The starting design is a 126-residue nanobody (VHH) directed at a metal-sulfur cluster assembly factor from Pseudomonadota. Every structure and outcome here is computed, and none comes from a binding experiment.

Starting nanobody: EVQLVESGGGVVQPGGSLRLSCAASGFTSDSLLMYWYRQAAGIERELIASIMRGYGSKYVDSVKGRFTISRDNSENTMYLQMNSLRAEDTGLYYCAKVDTSGYSGSRPAGPDNLVWGQGTLVTVSS

Target: MSEAARPDESVVWNALRTVYDPEVGENIVDLGLVYRLETRPGAVDLDITMTTPACPAAGSIAAEAEAAVRSACAPGTEVHVEVVFDPPWTPERMSEEVKQRFGW

Predicted structure:
């Protein structure tokens, strides 16, 4: 096979907007939890963080992000999700719309 | 089912103080964000203060320096200390938190909603 297609970043971002933090009730993109999104031929690499370092939902959020992105991309696309905590998340990472709605 | 109950409202003179309480019952979870709103007659309910566990609190300009939001260590009770009260502070005060009950175990499809208390009336009059 010559080469695998590079996933479209906008498709990946849109898929991630369907993934919610169950403790906050907002999607992980607008919360500013996606620290890195990189595409390569046949693959997507993601670094995501949590609003707290001891988040018990970290594994389920990561699994949901992987599933959403895999479902939105071509069959056979590799999706790699890493949960990271450096730098620590702060409320300033939220979108302006969400900050405004939360009074932050 | 999570329920929020406000208390501590009453009648007070201008310049006076009140402390409102918001007790959560029915389901105890570690909520990241909790809020106080108020509603004056004929006006839409307005956000006046918020507190984010581990990250501090925020206030609208009209109450900044006079009101203080806090949570106890159990995180089941939130408070609003209101000092230097003015006539324009009169209204129904609500506590609120994000309703996350619909997100457990599945991919949520819709926007978030707030859980509201019944409100506690504050009247500032001479």
């Amino acid at each position: 096979m010559s080469e695998a297609a590079r996933p479209d970043e906008s498709v990946v971002w849109n898929a991630l907007r369907t993934v919610y933090d169950p403790e906050v009730g907002e999607n992980i993109v607008d919360l500013g939890l996606v620290y890195r999104l990189e595409t390569r031929p046949g693959a997507v690499d993601l670094d995501i963080t949590m609003t707290t370092p001891a988040c018990p939902a970290a594994g389920s959020i990561a699994a949901e992000a992987e599933a959403a992105v895999r479902s939105a991309c071509a069959p056979g696309t590799e999706v790699h999700v890493e949960v990271v905590f450096d730098p620590p998340w702060t409320p300033e990472r939220m979108s302006e719309e969400v900050k405004q709605r939360f009074g932050w | 089912e999570v329920q929020l109950v406000e208390s501590g409202g009453g009648v007070v003179q201008p310049g006076g103080s009140l402390r409102l309480s918001c007790a959560a019952s029915g389901f105890t979870s570690d909520s990241l964000l909790m809020y106080w709103y108020r509603q004056a007659a004929g006006i839409e309910r307005e956000l006046i203060a918020s507190i984010m566990r581990g990250y501090g609190s925020k206030y609208v300009d009209s109450v900044k320096g006079r009101f203080t939001i806090s949570r106890d260590n159990s995180e089941n009770t939130m408070y609003l200390q209101m000092n230097s009260l003015r006539a324009e502070d009169t209204g129904l005060y609500y506590c609120a938190k994000v309703d996350t009950s619909g997100y457990s175990g599945s991919r949520p499809a819709g926007p978030d909603n707030l859980v509201w208390g019944q409100g506690t009336l504050v009247t500032v009059s001479s």

Numbering runs sequentially along each chain, without an antibody scheme. In CDR1, the nanobody's L32 rests against target V24 and T51, L33 against F102 and W104, and Y35 against F102. In CDR2, S50, M52 and K58 gather around target W104. M52 and Y55 cover target W89 and P91, and Y55 hydrogen bonds to the backbones of T51 and W89. CDR3 lies along target Y20, P22 and V24. This is the first parent sequence, and a parent is replaced only when a design scores above it.

## Design 1: Y55S

Y55S scores below the parent sequence. Serine keeps a hydroxyl but lacks the ring that lay on target W89 and P91, and it is probably too short to reach the same backbone partners. No reliable pose emerges, so its own contacts are unknown.

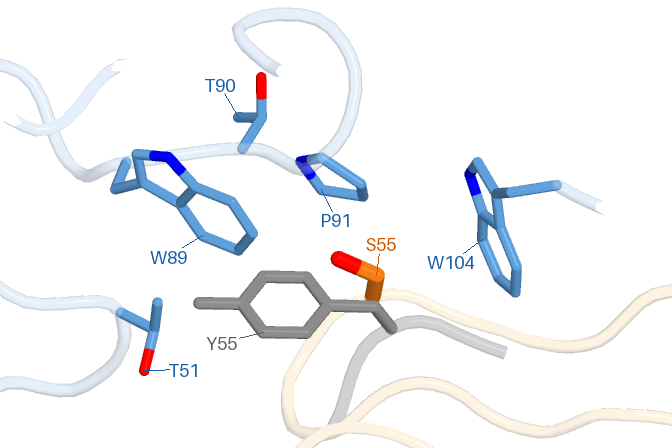
Y55S is shown near target T51, W89 and P91, with the old side chain gray, the new one orange and target residues blue. Here and below, any dashes link polar atoms that lie close in one sampled model; a bond that most other predictions lack is treated as absent in the text.

## Design 2: K58R

With K58R, predicted affinity is essentially unchanged. Lysine touched target W104, while arginine, also long and positive, touches G103 as well. The nanobody's S50 gains a hydrogen bond to W104. These additions bring no clear benefit, and K58 stays.

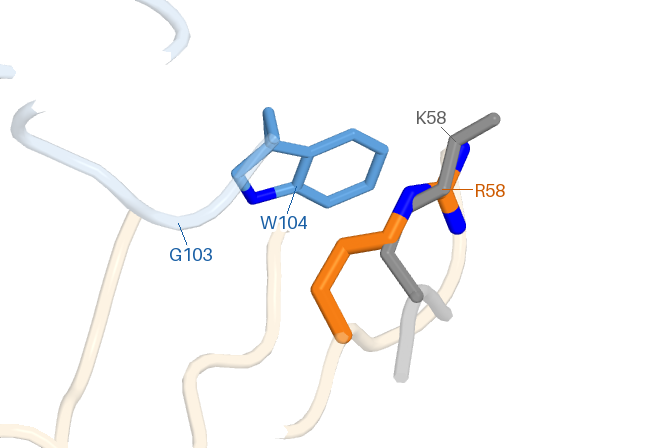
K58R is shown beside target G103 and W104.

## Design 3: Y55S+R107V

Predicted affinity decreases with Y55S+R107V, and the pose is uncertain. The nanobody's R107, in CDR3, had no consistent target partner. Since Y55S alone gives a similar result, losing the tyrosine's packing and hydrogen bonds may be explanation enough.

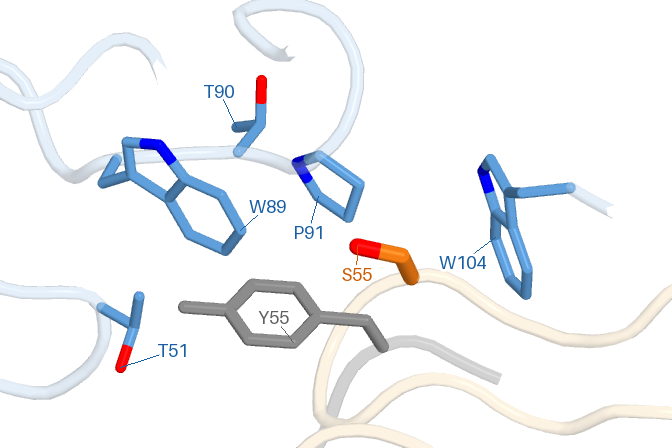
Y55S is shown with target T51, W89, P91 and W104.

## Design 4: I51W

I51W scores about level with the parent sequence and is not kept. This CDR2 isoleucine only grazed target W104, and tryptophan finds no lasting contact. Elsewhere, the nanobody's S50 hydrogen bonds to W104 and its A109 meets target G25. Extra bulk seems to offer little when it does not engage the target.

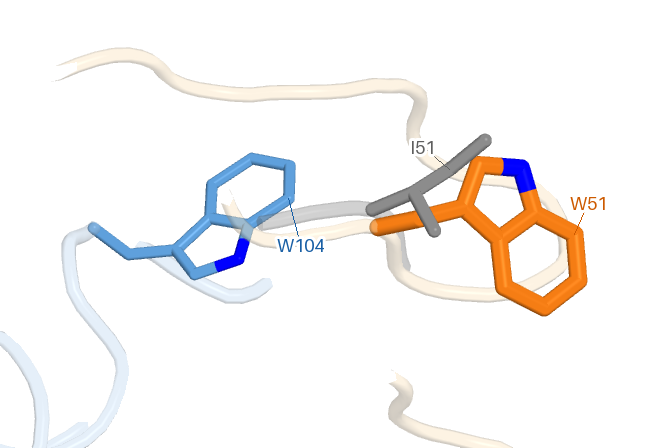
I51W is shown with target W104.

## Design 5: G56D

G56D scores far below the parent sequence. This CDR2 glycine sat at the edge of target W104, and the aspartate design cannot be placed reliably. A negative charge may be costly beside this largely nonpolar surface, where it would give up water without an obvious partner.

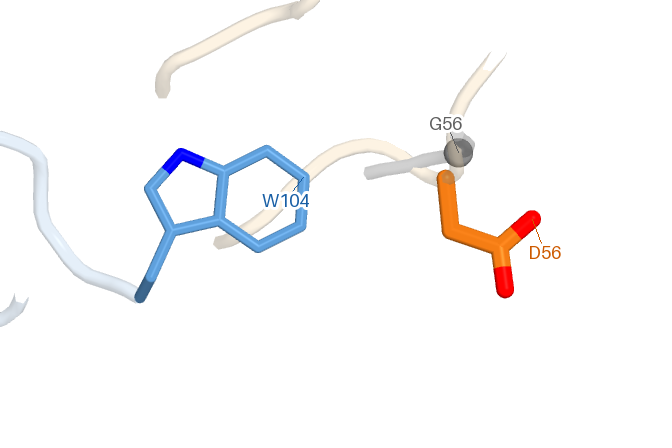
G56D is shown near target W104.

## Design 6: L32H

Predicted affinity decreases sharply with L32H. Leucine lay against target V24 and T51, whereas histidine yields no dependable pose. Its polar ring is plausibly a poor match for the methyl groups of those residues.

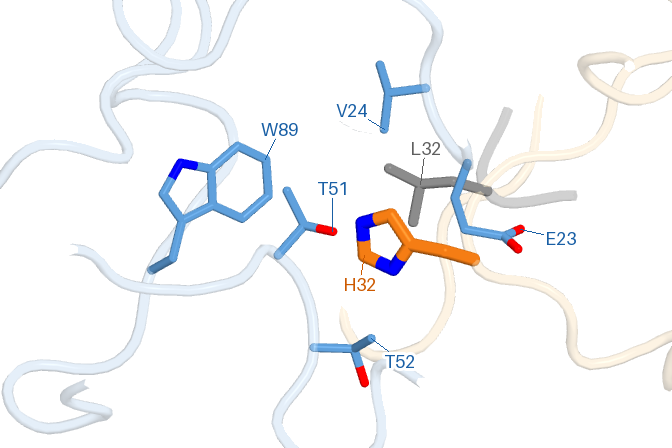
L32H is shown among target V24, T51 and W89.

## Design 7: Y55D

Y55D scores below the parent sequence, again with an unresolved pose. Aspartate cannot reproduce the tyrosine's broad face against target W89 and P91. Serine and aspartate both fall short here, which suggests that the missing ring and reach matter more than charge.

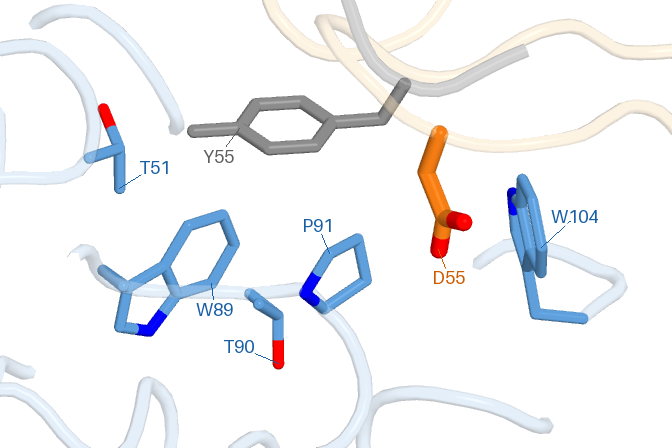
Y55D is shown with target T51, W89 and P91.

## Design 8: L33I+G56W

With L33I+G56W, predicted affinity increases, and this becomes the parent sequence. I33 keeps leucine's contacts with target F102 and W104. Where glycine hardly reached the target, W56 spreads across W89, T90, P91 and W104.

The neighbors adjust too. The nanobody's L32 now reaches target F102, Y35 hydrogen bonds to the F102 backbone, and M52 meets target M94. Meanwhile Y55 gives up its backbone hydrogen bonds and its packing against W89. Broader nonpolar contact may outweigh those losses, but neither replacement can be credited alone.

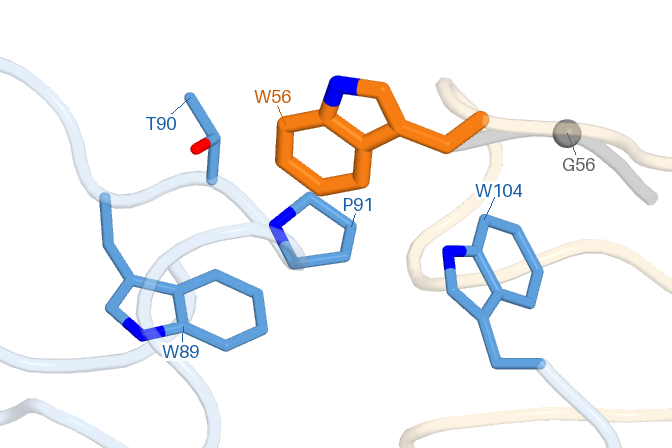
G56W is shown with target W89, T90, P91 and W104.

## Design 9: L32F

L32F scores above the parent sequence and is carried forward. Phenylalanine has the same target partners as leucine: V24, T51, W89 and F102. It probably fills the space between them more fully. Given the earlier histidine result, the position appears to favor nonpolar bulk rather than any ring.

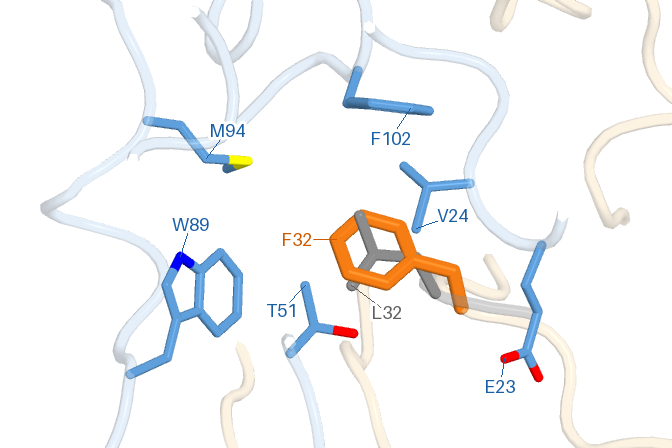
L32F is shown among target V24, T51, W89 and F102.

## Design 10: F32L+A109K

F32L+A109K scores far below the parent sequence. Leucine retains target V24, W89 and F102 but loses T51. In CDR3, A109 had no regular contact, while lysine lies against target R101. Undoing L32F should account for part of the drop, and bringing positive side chains together may add to it.

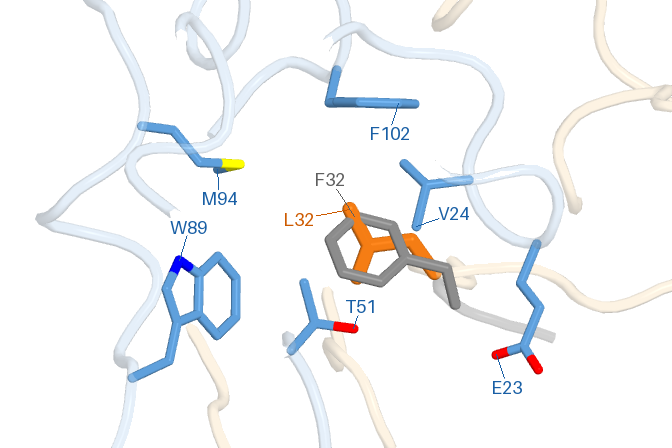
F32L is shown with target V24, T51, W89 and F102.

## Design 11: I33Y+K58R

Predicted affinity decreases with I33Y+K58R. Tyrosine still touches target F102 and W104. Arginine keeps lysine's packing and backbone hydrogen bond at W104 and adds a salt bridge to target E92. The nanobody's A109 gains contact with F102, while S50 loses W104.

The contacts do not readily explain the decline. K58R was neutral in an earlier parent, so tyrosine's bulk is a suspect, though it is not tested alone.

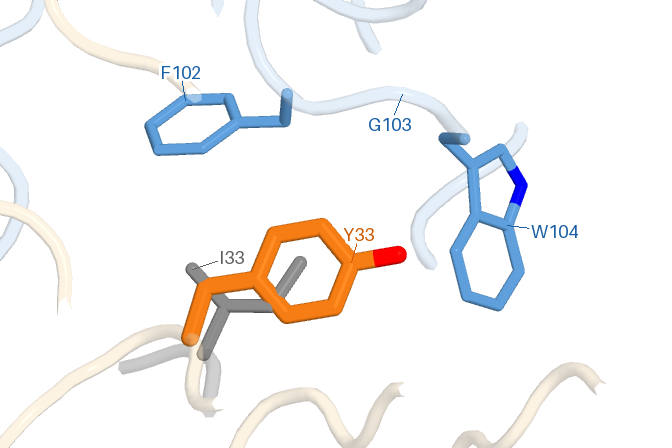
I33Y is shown beside target F102, G103 and W104.

## Design 12: F32M+R53H

F32M+R53H brings a large decrease in predicted affinity. Methionine holds only target V24, losing T51, W89 and F102. In CDR2, histidine preserves the hydrogen bond to target T51 and the contact with T52, but not arginine's salt bridge to E23. CDR3 gains contacts at target Y20 and G25, while its P111 leaves F102. Both the lost aromatic packing and the lost charge pair may contribute.

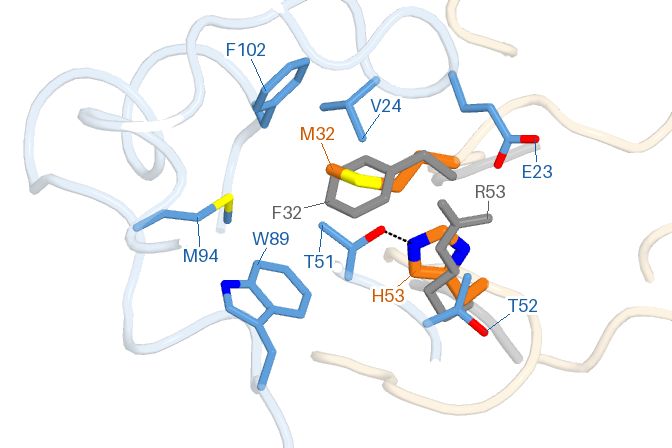
F32M+R53H is shown with target E23, V24, T51, W89 and F102.

## Design 13: Y35I+K58W

Y35I+K58W scores below the parent sequence. Isoleucine still touches target F102, and tryptophan lies against G103 and W104, but the old hydrogen bonds to the F102 and W104 backbones disappear. The nanobody shifts, making some new contacts while its F32 leaves target T51, W89 and F102. The lost bonds may have helped to hold it in register.

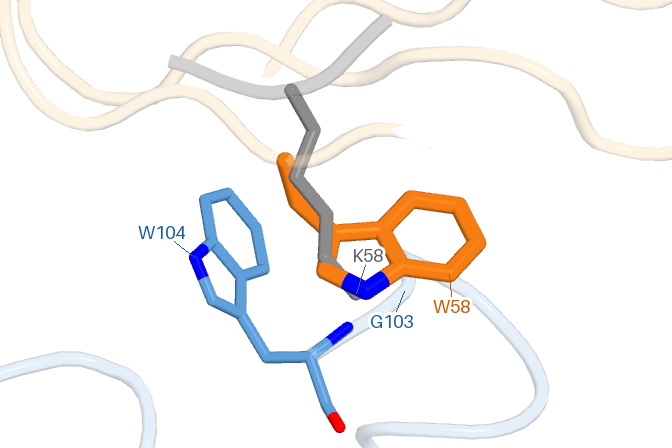
K58W is shown beside target G103 and W104.

## Design 14: S50H+W56L

Predicted affinity decreases steeply with S50H+W56L. Histidine adds target G103 to serine's contact with W104. Leucine keeps target P91 and W104 but not W89 or T90, and the nanobody's I33 also loses W104. Crowding at position 50 or reduced coverage at 56 could be responsible, and this design cannot separate them.

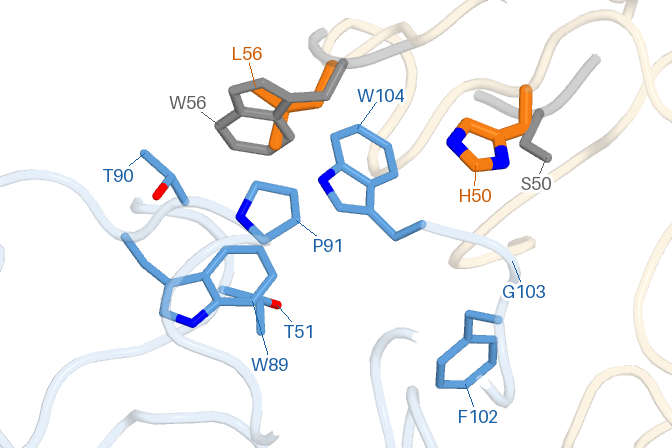
S50H+W56L is shown with target W89, P91, G103 and W104.

## Design 15: V98P+P111L

V98P+P111L scores above the parent sequence and takes its place. Both replacements lie in CDR3. P98 touches target F102, as valine did. P111 rested against target R101 and F102, whereas L111 covers F102 and G103 and forms a backbone-to-backbone hydrogen bond with R101. The nanobody's A109 also reaches F102.

Unlike proline, leucine has a backbone NH to donate, which may enable the new bond. P98 may also stiffen the loop, so the gain belongs to the pair.

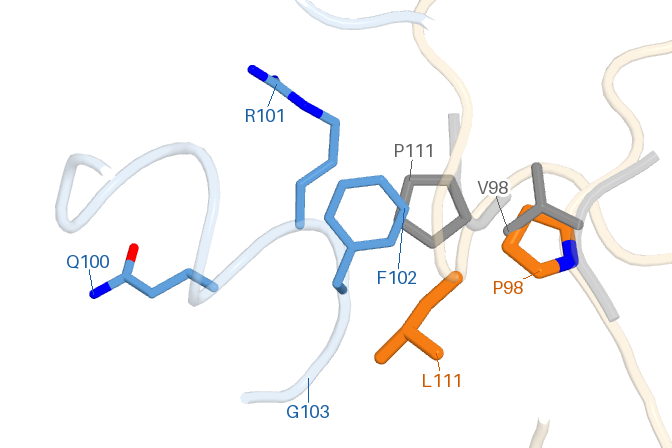
V98P+P111L is shown with target Q100, R101, F102 and G103.

## Design 16: I33P+W56G

I33P+W56G scores far below the parent sequence and gives no trustworthy pose. I33 had lain against target F102 and W104, and W56 across W89, T90, P91 and W104. Glycine removes that large side chain, while proline restricts the backbone and could distort CDR1.

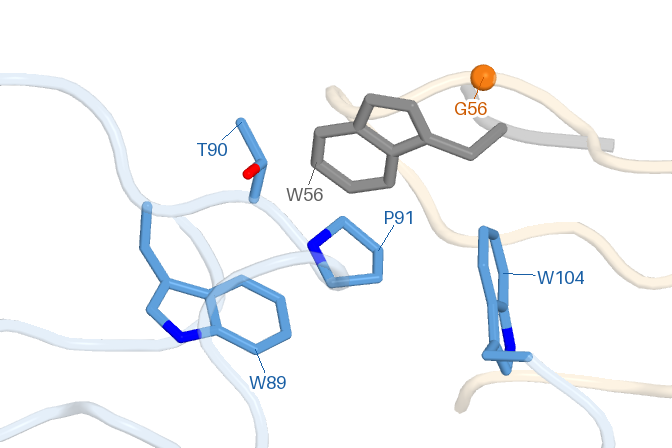
W56G is shown with target W89, T90, P91 and W104.

## Design 17: W56G

W56G alone leaves predicted affinity about the same, so the parent sequence stays. Glycine merely brushes target W104, and the nanobody settles differently. Its Y55 regains a hydrogen bond to the backbone of target T51, and its S50 and M52 engage target F102. Its D30 also moves away from the like charge of target E23. In exchange, I33 loses W104 and Y35 loses its bond to F102.

This rearrangement appears to compensate for the missing tryptophan. It also points to I33P as the main liability in the previous design.

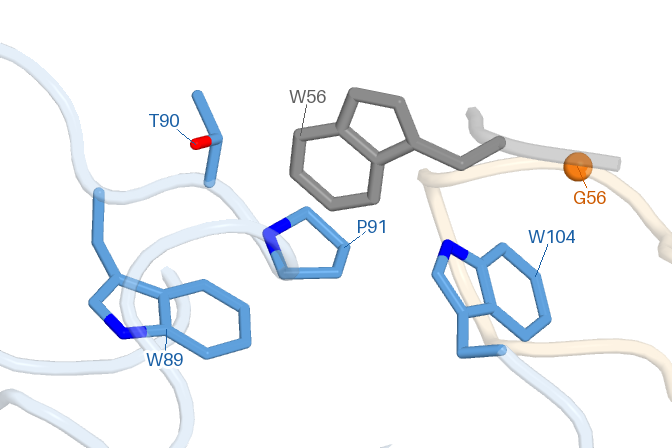
W56G is shown near target W89, T90, P91 and W104.

## What the target favors

The best design overall is design 15, which carries L32F+L33I+G56W+V98P+P111L. It scores far above the start, and its interface is predicted with confidence.

Final nanobody: EVQLVESGGGVVQPGGSLRLSCAASGFTSDSFIMYWYRQAAGIERELIASIMRGYWSKYVDSVKGRFTISRDNSENTMYLQMNSLRAEDTGLYYCAKPDTSGYSGSRPAGLDNLVWGQGTLVTVSS

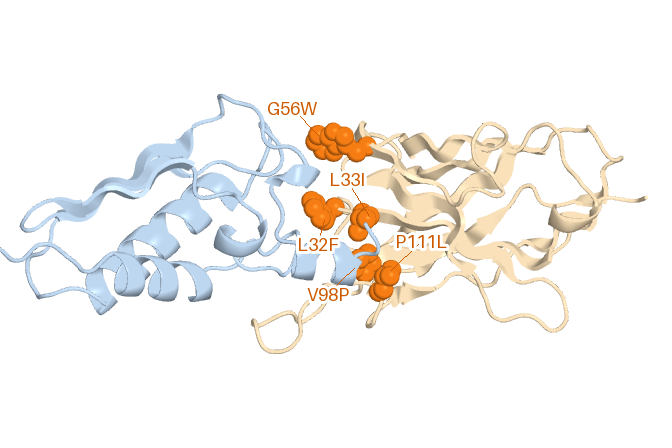
The final complex is shown with the target pale blue, the nanobody pale orange and the side chains that differ from the start as orange spheres.

The predictions favor nonpolar coverage of target V24, W89, P91, F102 and W104. On the nanobody, that means phenylalanine at 32, which is the clearest single gain, with a branched aliphatic residue at 33 and M52 alongside. Position 56 accommodates tryptophan or, with a shifted pose, glycine. In CDR3, P98 and L111 are favored together around target F102.

Polar contacts frame this patch: nanobody Y35, K58 and L111 hydrogen bond to the target backbone, and R53 pairs with target E23. The predictions support keeping these, along with the small S50, although the evidence comes from paired replacements and arginine at 58 is tolerated in the starting design.

They disfavor histidine at 32, proline at 33, aspartate at 56 and, at least in the starting design, short polar residues at 55. More tentatively, they argue against tyrosine at 33 and a positive charge beside target R101. Added contacts, even a salt bridge, do not by themselves ensure higher predicted affinity.